The target is an SGNH hydrolase-type esterase domain-containing protein from Bacteroidota, and the sequence used here may be just one domain of it. The site of interest is a largely nonpolar surface where a beta strand runs between helices, with polar and charged loops around its rim.

Target sequence: MVRRKLPKVPIAFVSIKPSPSRQLIQPKVIETNSLIKAFLAKQKQTNYIDIYKDMIDDEGKPIASLFVEDNLHMNAKGYAIWIRAIEPYLLK

Starting binder, a 94-residue minibinder: DDNELAVISFDLDDKSVTAVAIGKDGRPRYMVRFTADGKSEPIVAFDLPPESRKLLRSKAKRLASALSSDFAFDENASQFDPKGALEIVKKLLE

Co-folded model of the target and the binder:
């Protein structure tokens, strides 16, 4: 789908984030991120951007201060992690 | 322009897709989040031409529809299927 509409545009996939409200599925999120990373390694003009590790604490729990009151949507601090992770791919 | 980067991310636990168009100057031009029910919320609005904005919204809506129609994500987080999510990503990158 994306390649048919934007055949020349590089694609960067940002890993699925952990969220405090969805802690029960974190092992499945980790598995999904691993599968997508392996798939993207085989694709041309794609990059896998890992933000998951930057959004968990030392115990592997989502960092609540990156989210608004619903513990699901990121605040400005959460988006800053995303922007920092994406920035190296913007000038290639 | 010809060096845009299409950044795609989705949150499997609420069946949403975030698409970001990033311009040649490295700035995010447009950021949108779609849910499977077709609602959209602009997360960040930048100076993006109206046609490009329309195109991104149209693509994000199609991606959200594909998520709803191609997978049975359960209403409960405990039934999350990693292999099914990978198939969605494959269809997106096609």
């Amino acid at each position: 789908m994306v390649r048919r509409k934007l055949p020349k545009v590089p694609i960067a996939f940002v890993s699925i984030k952990p969220s405090p409200s969805r802690q029960l599925i974190q092992p499945k999120v980790i598995e999904t991120n691993s599968l997508i990373k392996a798939f993207l390694a085989k694709q041309k003009q794609t990059n896998y951007i890992d933000i998951y590790k930057d959004m968990i604490d030392d115990e592997g729990k989502p960092i609540a201060s990156l989210f608004v009151e619903d513990n699901l949507h990121m605040n400005a601090k959460g988006y800053a992690i995303w922007i920092r992770a994406i920035e190296p791919y913007l000038l290639k | 322009d010809d060096n845009e980067l299409a950044v795609i991310s989705f949150d499997l636990d609420d069946k949403s897709v975030t698409a970001v168009a990033i311009g040649k100057d490295g700035r995010p031009r447009y950021m949108v989040r779609f849910t499977a029910d077709g609602k959209s919320e602009p997360i960040v609005a930048f100076d993006l031409p109206p046609e490009s904005r329309k195109l991104l919204r149209s693509k994000a809506k199609r991606l959200a529809s594909a998520l709803s129609s191609d997978f049975a994500f359960d209403e409960n987080a405990s039934q999350f299927d990693p292999k099914g999510a990978l198939e969605i990503v494959k269809k997106l990158l096609e």

All structures and outcomes here come from computational predictions judged at the binding interface, and none has been measured. Each design edits the best binder so far, called the incumbent. The first incumbent is the starting binder, which has no reliably predicted position on the target.

## Design 1: L86Y

With L86Y engineered into the binder, the target is predicted to find it much the same partner. The edit puts a larger aromatic side chain in the binder's second helix. Neither version settles on the target, so there are no contacts to compare, and the starting binder stays.

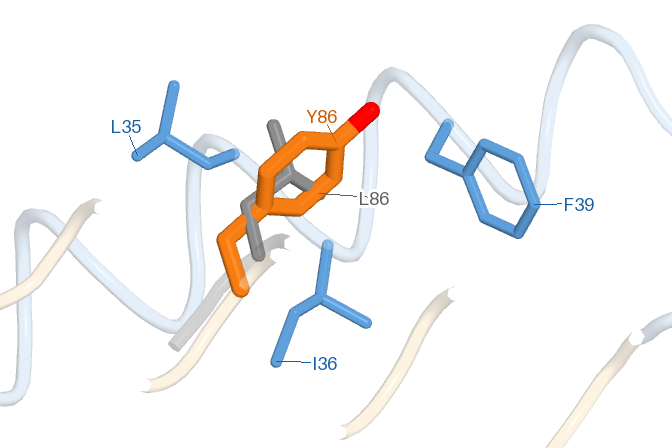
Binder edit L86Y near target L35, I36 and F39, with the old side chain gray, the new one orange and target residues blue. Here and below, any dashes link polar atoms that lie close in one sampled model; the description keeps to bonds found in a majority of the models.

## Design 2: A6Y+S16T+A85V

Edited by A6Y+S16T+A85V, the binder is expected to bind more strongly. A defined complex now appears. Y6, in the binder's first strand, lies against target L6 and V9, and its backbone hydrogen bonds to that of target P10 and A12, as in a shared beta sheet. V85, in the second helix, meets target T32, while T16, in the second strand, makes no lasting contact.

The added bulk at 6 and 85 may help seat the strand and helix, though no edit can be credited alone. All three carry forward in the new incumbent.

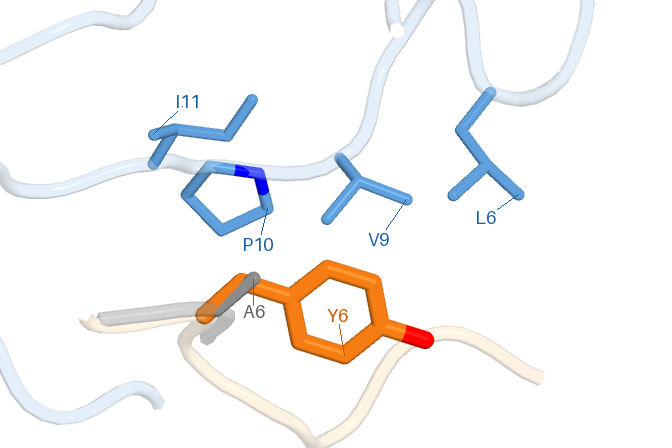
Binder edit A6Y with target L6, V9, P10 and I11.

## Design 3: F10D+L93Q

Relative to the incumbent, F10D+L93Q weakens the predicted association. In the incumbent, F10 in the first strand covers target F13 and I16, and L93 at the end of the second helix also reaches F13. With both made polar, the binder has no dependable placement. Burying an aspartate or glutamine against nonpolar groups means shedding water for little return, a plausible cause. Both edits are dropped.

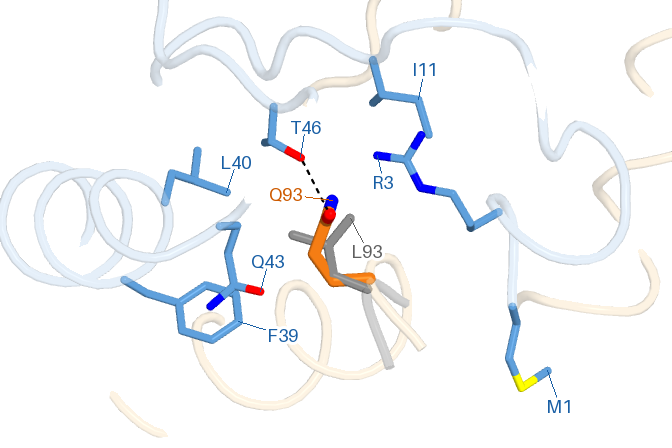
Binder edit L93Q with target residues including I11, F39, Q43 and T46.

## Design 4: L86R

Where L86R is made, predicted affinity slips. The binder's L86 nestles among target L35, I36 and F39, a greasy helix face with nothing to offset a positive charge. That mismatch probably explains why the arginine version loses its defined position. Leucine stays; the earlier tyrosine tie says little about this patch, since neither binder was docked then.

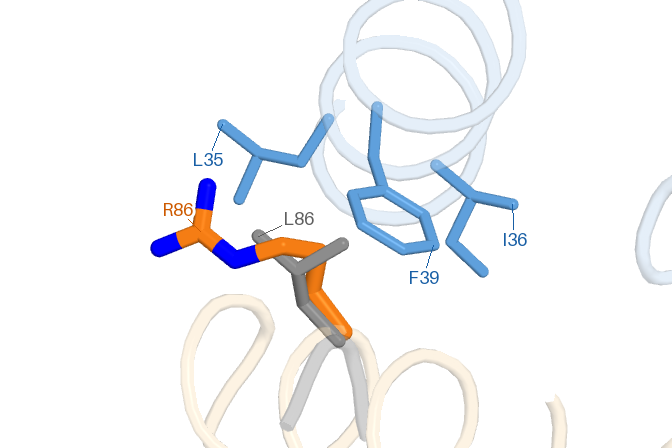
Binder edit L86R with target L35, I36 and F39.

## Design 5: L5I+V7W+V89K

The computed outcome of L5I+V7W+V89K is a large loss of engagement. In the incumbent's first strand, L5 touches target P10, I11 and Y89, and V7 touches target I86. Its helical V89 sits against target F13, I36 and F39. After the edits, no trustworthy complex remains. Tryptophan may crowd the strand, and lysine brings charge to a nonpolar cluster, but the effects cannot be separated. None is kept.

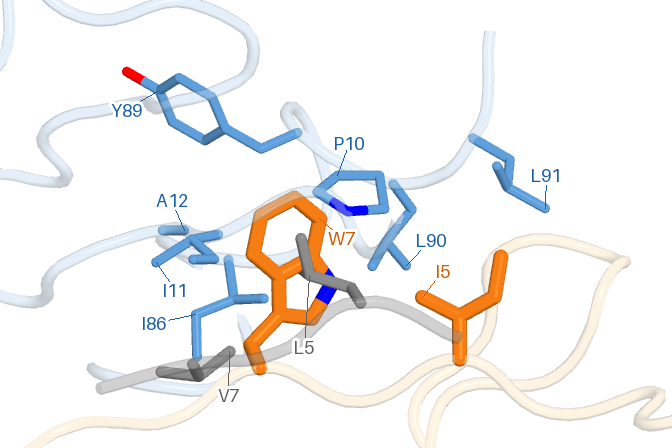
Binder edits V7W and L5I with target P10, I11, A12, I86, Y89, L90 and L91.

## Design 6: S65Y

With S65Y built in, the target should find the binder an essentially unchanged partner, by prediction. S65, in the binder's first helix, only grazes target K5, and tyrosine finds no stable contact. Binder L93 also leaves target F13, at no evident cost. Position 65 seems too peripheral for the ring to help, and the incumbent stands.

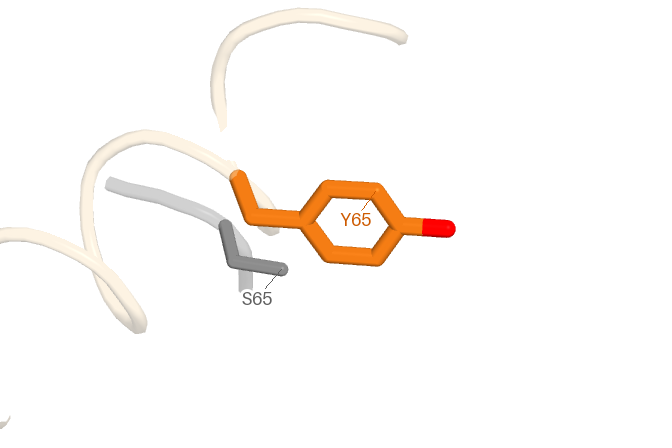
Binder edit S65Y, with the old binder overlaid on the new pose and no target residue near enough to draw.

## Design 7: F10L

Edited by F10L, the binder is predicted to bind far more strongly. Leucine touches the same target residues as phenylalanine, F13 and I16, but the whole binder shifts. Its L5 trades target I11 for A12, and its Y6 gains target P7 and I11. Binder A66 and D70 let go of target K5 and M1.

The likely reading is that this spot wants a nonpolar side chain, and that the smaller, more flexible leucine lets the strand seat better. F10L joins the incumbent.

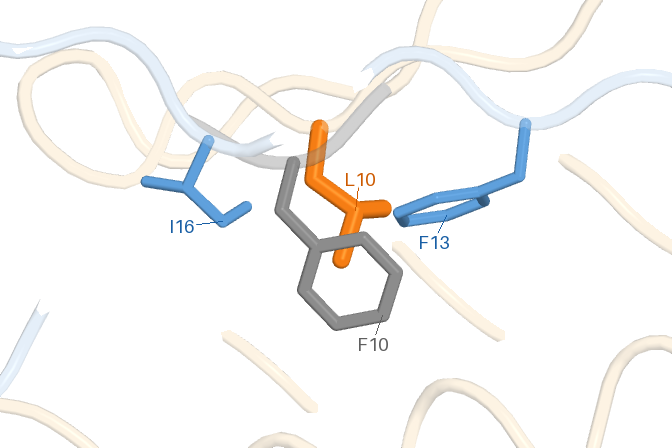
Binder edit F10L with target F13 and I16.

## Design 8: L5R

Compared with the incumbent, L5R greatly weakens the modelled association. The binder's L5 spans target P10, A12 and Y89. Arginine keeps P10 and Y89, reaches target L90 and K92, and hydrogen bonds to the backbone of Y89, L90 and K92. However, it gives up A12, and binder Y6 loses target P7. Hydrogen bonds at the exposed end of a chain compete with water and apparently cannot replace leucine's fit. The edit is dropped.

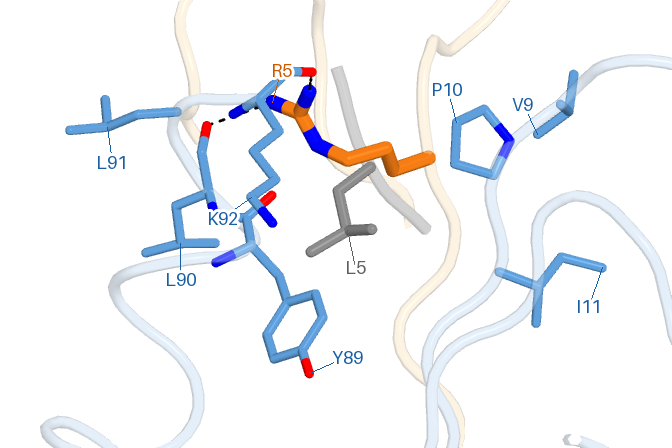
Binder edit L5R with target V9, P10, I11 and Y89 through K92.

## Design 9: L5R+L92G

Where L5R+L92G is made, expected affinity falls. R5 touches target Y89 and K92 and hydrogen bonds to the Y89 backbone, but misses both P10 and A12. Near the end of the binder's second helix, L92 only brushes target L6, I11 and F13, and glycine holds no contact. Binder I8 and L93 pick up target I11. The loss is milder than with L5R alone, for reasons the contacts leave unclear. Neither edit is kept.

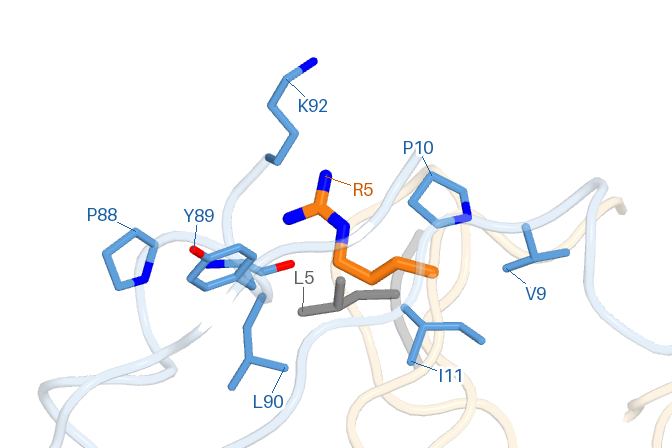
Binder edit L5R with target V9, P10, I11, P88, Y89, L90 and K92.

## Design 10: L5I

For predicted engagement, L5I brings a large loss. Isoleucine keeps target A12 but loses P10 and Y89. Farther along, binder D11 gains a salt bridge to target K17, while binder D13 loses its own to target R22.

Isoleucine is as greasy as leucine but branches closer to the backbone. Taken with the arginine results, this suggests that position 5 needs leucine's shape to reach both the target's strand and Y89. L5 stays.

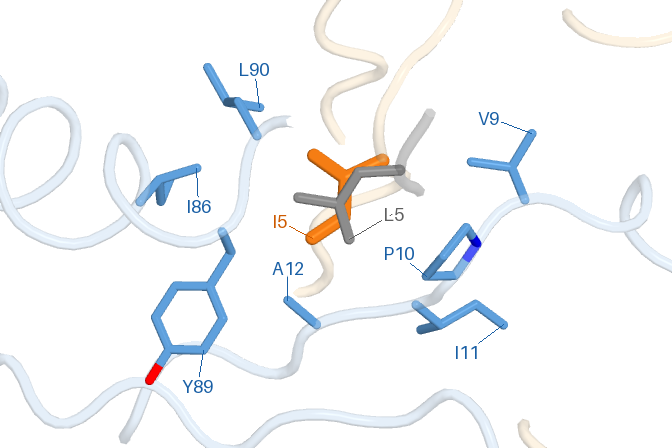
Binder edit L5I with target V9 through A12, I86, Y89 and L90.

## Design 11: A77G+L93V

With A77G+L93V introduced, the target is predicted to find the binder a tighter partner. In a binder loop, G77 gives up alanine's contact with target I25 but keeps the backbone hydrogen bond to target K28. At the helix end, V93 retains target L6, F39 and Q43 and releases T46. Binder K59 gains target I11.

Smaller side chains may let the binder settle more comfortably, though the contacts neither clearly explain the gain nor assign it to one edit. Both carry forward in the new incumbent.

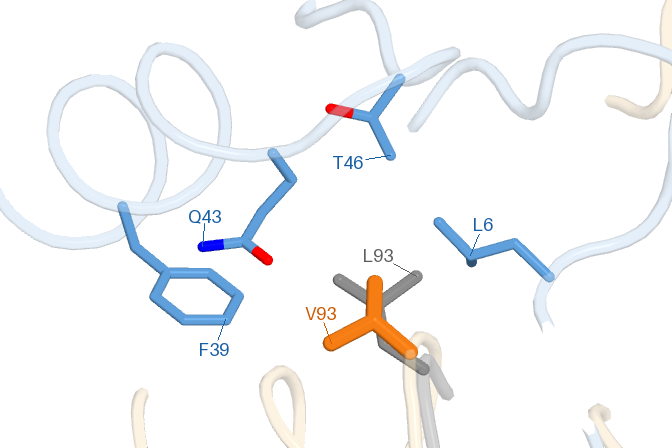
Binder edit L93V with target L6, F39, Q43 and T46.

## Design 12: K24Y

Edited by K24Y, the binder is expected to bind less strongly. K24, in a binder loop, skims target L91. Tyrosine leans on target K92, the last residue of the chain, and binder L92 gains target F13. These added contacts do not account for the decline, and lysine stays.

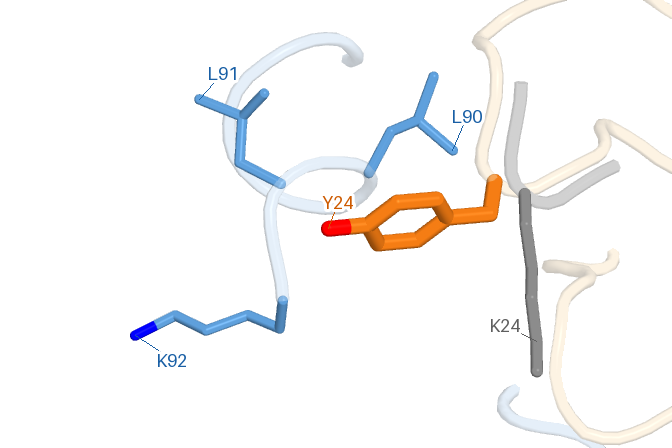
Binder edit K24Y with target L90, L91 and K92.

## Design 13: I22K+F73L

Against the incumbent, I22K+F73L sharply weakens the predicted association. I22, in the binder's second strand, rests on target L90, and F73, in a loop, rests on target I25. Neither replacement holds a contact. Lysine is a poor match for a leucine surface, and L73 may lack the ring's reach. Either or both could be responsible, and both are dropped.

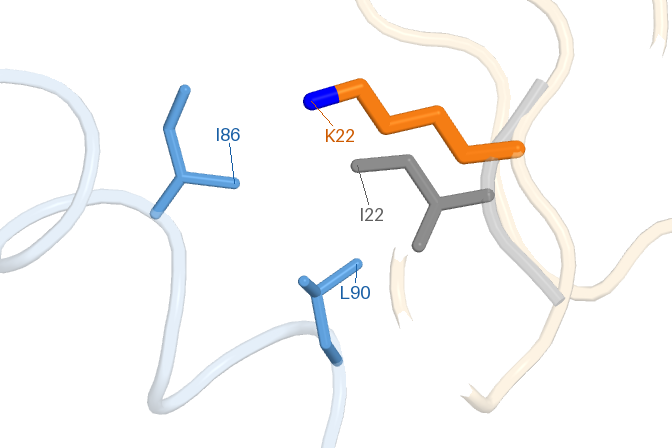
Binder edit I22K with target I86 and L90.

## Design 14: V89L

Where V89L is made, modelled affinity drops steeply. In the binder's second helix, leucine touches target F13 and I36 just as valine does. Elsewhere, binder K59 loses target I11 and binder V93 loses target Q43, although binder D13 gains a salt bridge to target K17. The space may be sized for valine, with a longer side chain nudging the helix out of place. That would also fit the earlier design containing V89K. Valine stays.

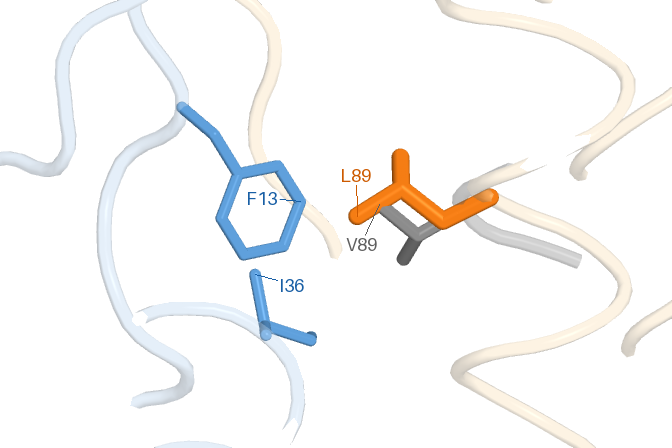
Binder edit V89L with target F13 and I36.

## Design 15: L12Q

The predicted outcome of L12Q is a large loss of engagement. L12, in the loop after the binder's first strand, lies on target I16. Glutamine leaves it for target S19, R22, I25 and L72, while binder Y6 and K59 lose target I11 and binder F73 loses target I25. A wider set of neighbors seems a poor trade for the nonpolar pairing with I16. The edit is dropped.

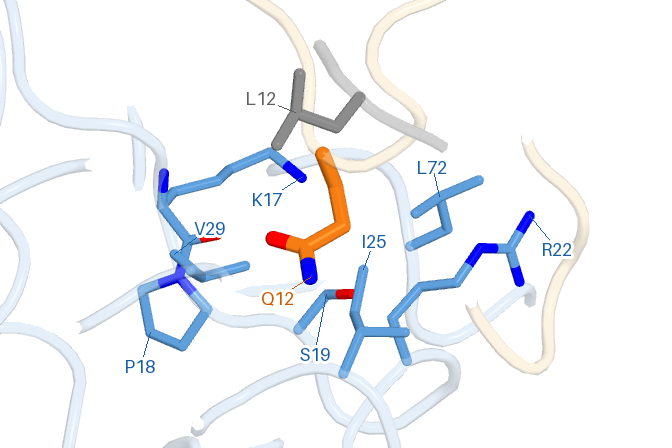
Binder edit L12Q, with the old binder overlaid on the new pose, and target residues including S19, R22, I25 and L72.

## Design 16: I22V+D81Y

With I22V+D81Y engineered in, the target is expected to find the binder about as good a partner as before. Valine preserves the contact with target L90 that lysine lost, suggesting some latitude among nonpolar side chains at 22. Loop position 81 stays clear of the target as either residue. Binder Q79 gains a hydrogen bond to target K28 as binder G77 and F80 lose theirs. The incumbent remains.

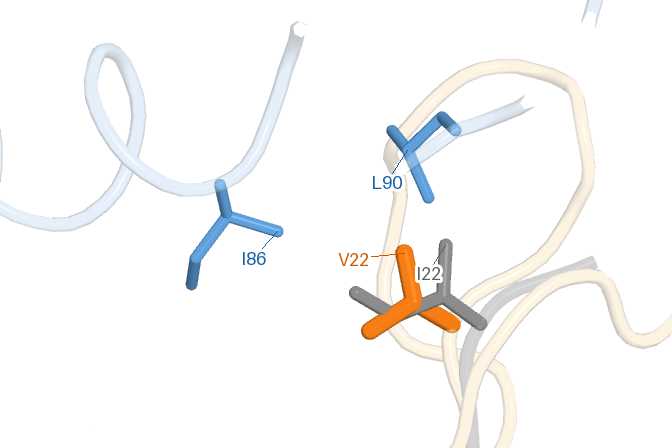
Binder edit I22V with target I86 and L90.

## Design 17: N3D+D13A+K24P

Edited by N3D+D13A+K24P, the binder is predicted to bind far less strongly. All three sit in binder loops. Position 3 has no steady contact either way, and P24 loses lysine's faint touch on target L91. D13 lies against target R22 and L72 and forms a salt bridge with R22; alanine keeps only a simple contact with R22. The lost charge pair is a plausible cause, but proline could also strain its loop. None is kept.

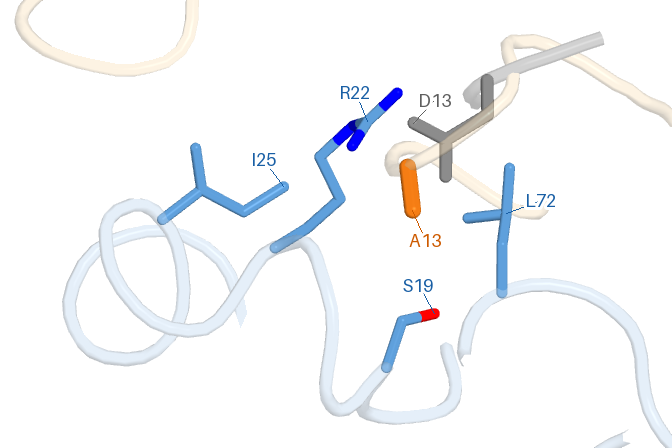
Binder edit D13A with target S19, R22, I25 and L72.

## What this target wants

The best binder overall is design 11, which carries A6Y+F10L+S16T+A77G+A85V+L93V. It is predicted to bind far better than the starting binder, with a confidently modelled interface.

Final binder: DDNELYVISLDLDDKTVTAVAIGKDGRPRYMVRFTADGKSEPIVAFDLPPESRKLLRSKAKRLASALSSDFAFDENGSQFDPKGVLEIVKKLVE

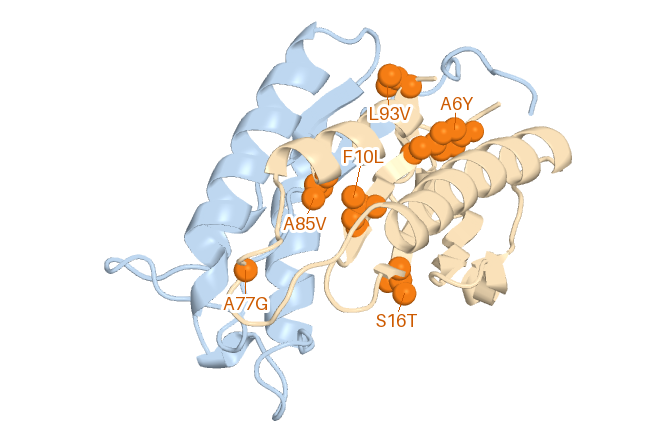
The final complex, with the target pale blue, the binder pale orange and side chains that differ from the start as orange spheres.

The predictions favor a binder strand that pairs with the target's, through backbone hydrogen bonds from binder Y6 and I8 to target P10, A12 and V14. Along this stretch they favor leucine at three binder positions: 5 against target P10, A12 and Y89, 10 against target F13 and I16, and 12 against target I16.

They also favor a closely fitted nonpolar helix alongside. Binder L86 covers target L35, I36 and F39, and a compact V89 meets target F13 and I36. Binder V85 and V93 flank these, though each arrived with other edits.

At the rim, the favored binder keeps a nonpolar residue at 22 for target L90, F73 for target I25, an acidic D13 for target R22, and loop backbone hydrogen bonds to target K28. The evidence for these comes mostly from combined edits and is less certain.

The predictions argue against charged or polar side chains on the nonpolar patches, and show little reward for tyrosines added at the periphery. They also warn against treating similar side chains as interchangeable: L5I and V89L each cost a great deal of predicted affinity, while F10L gains a great deal.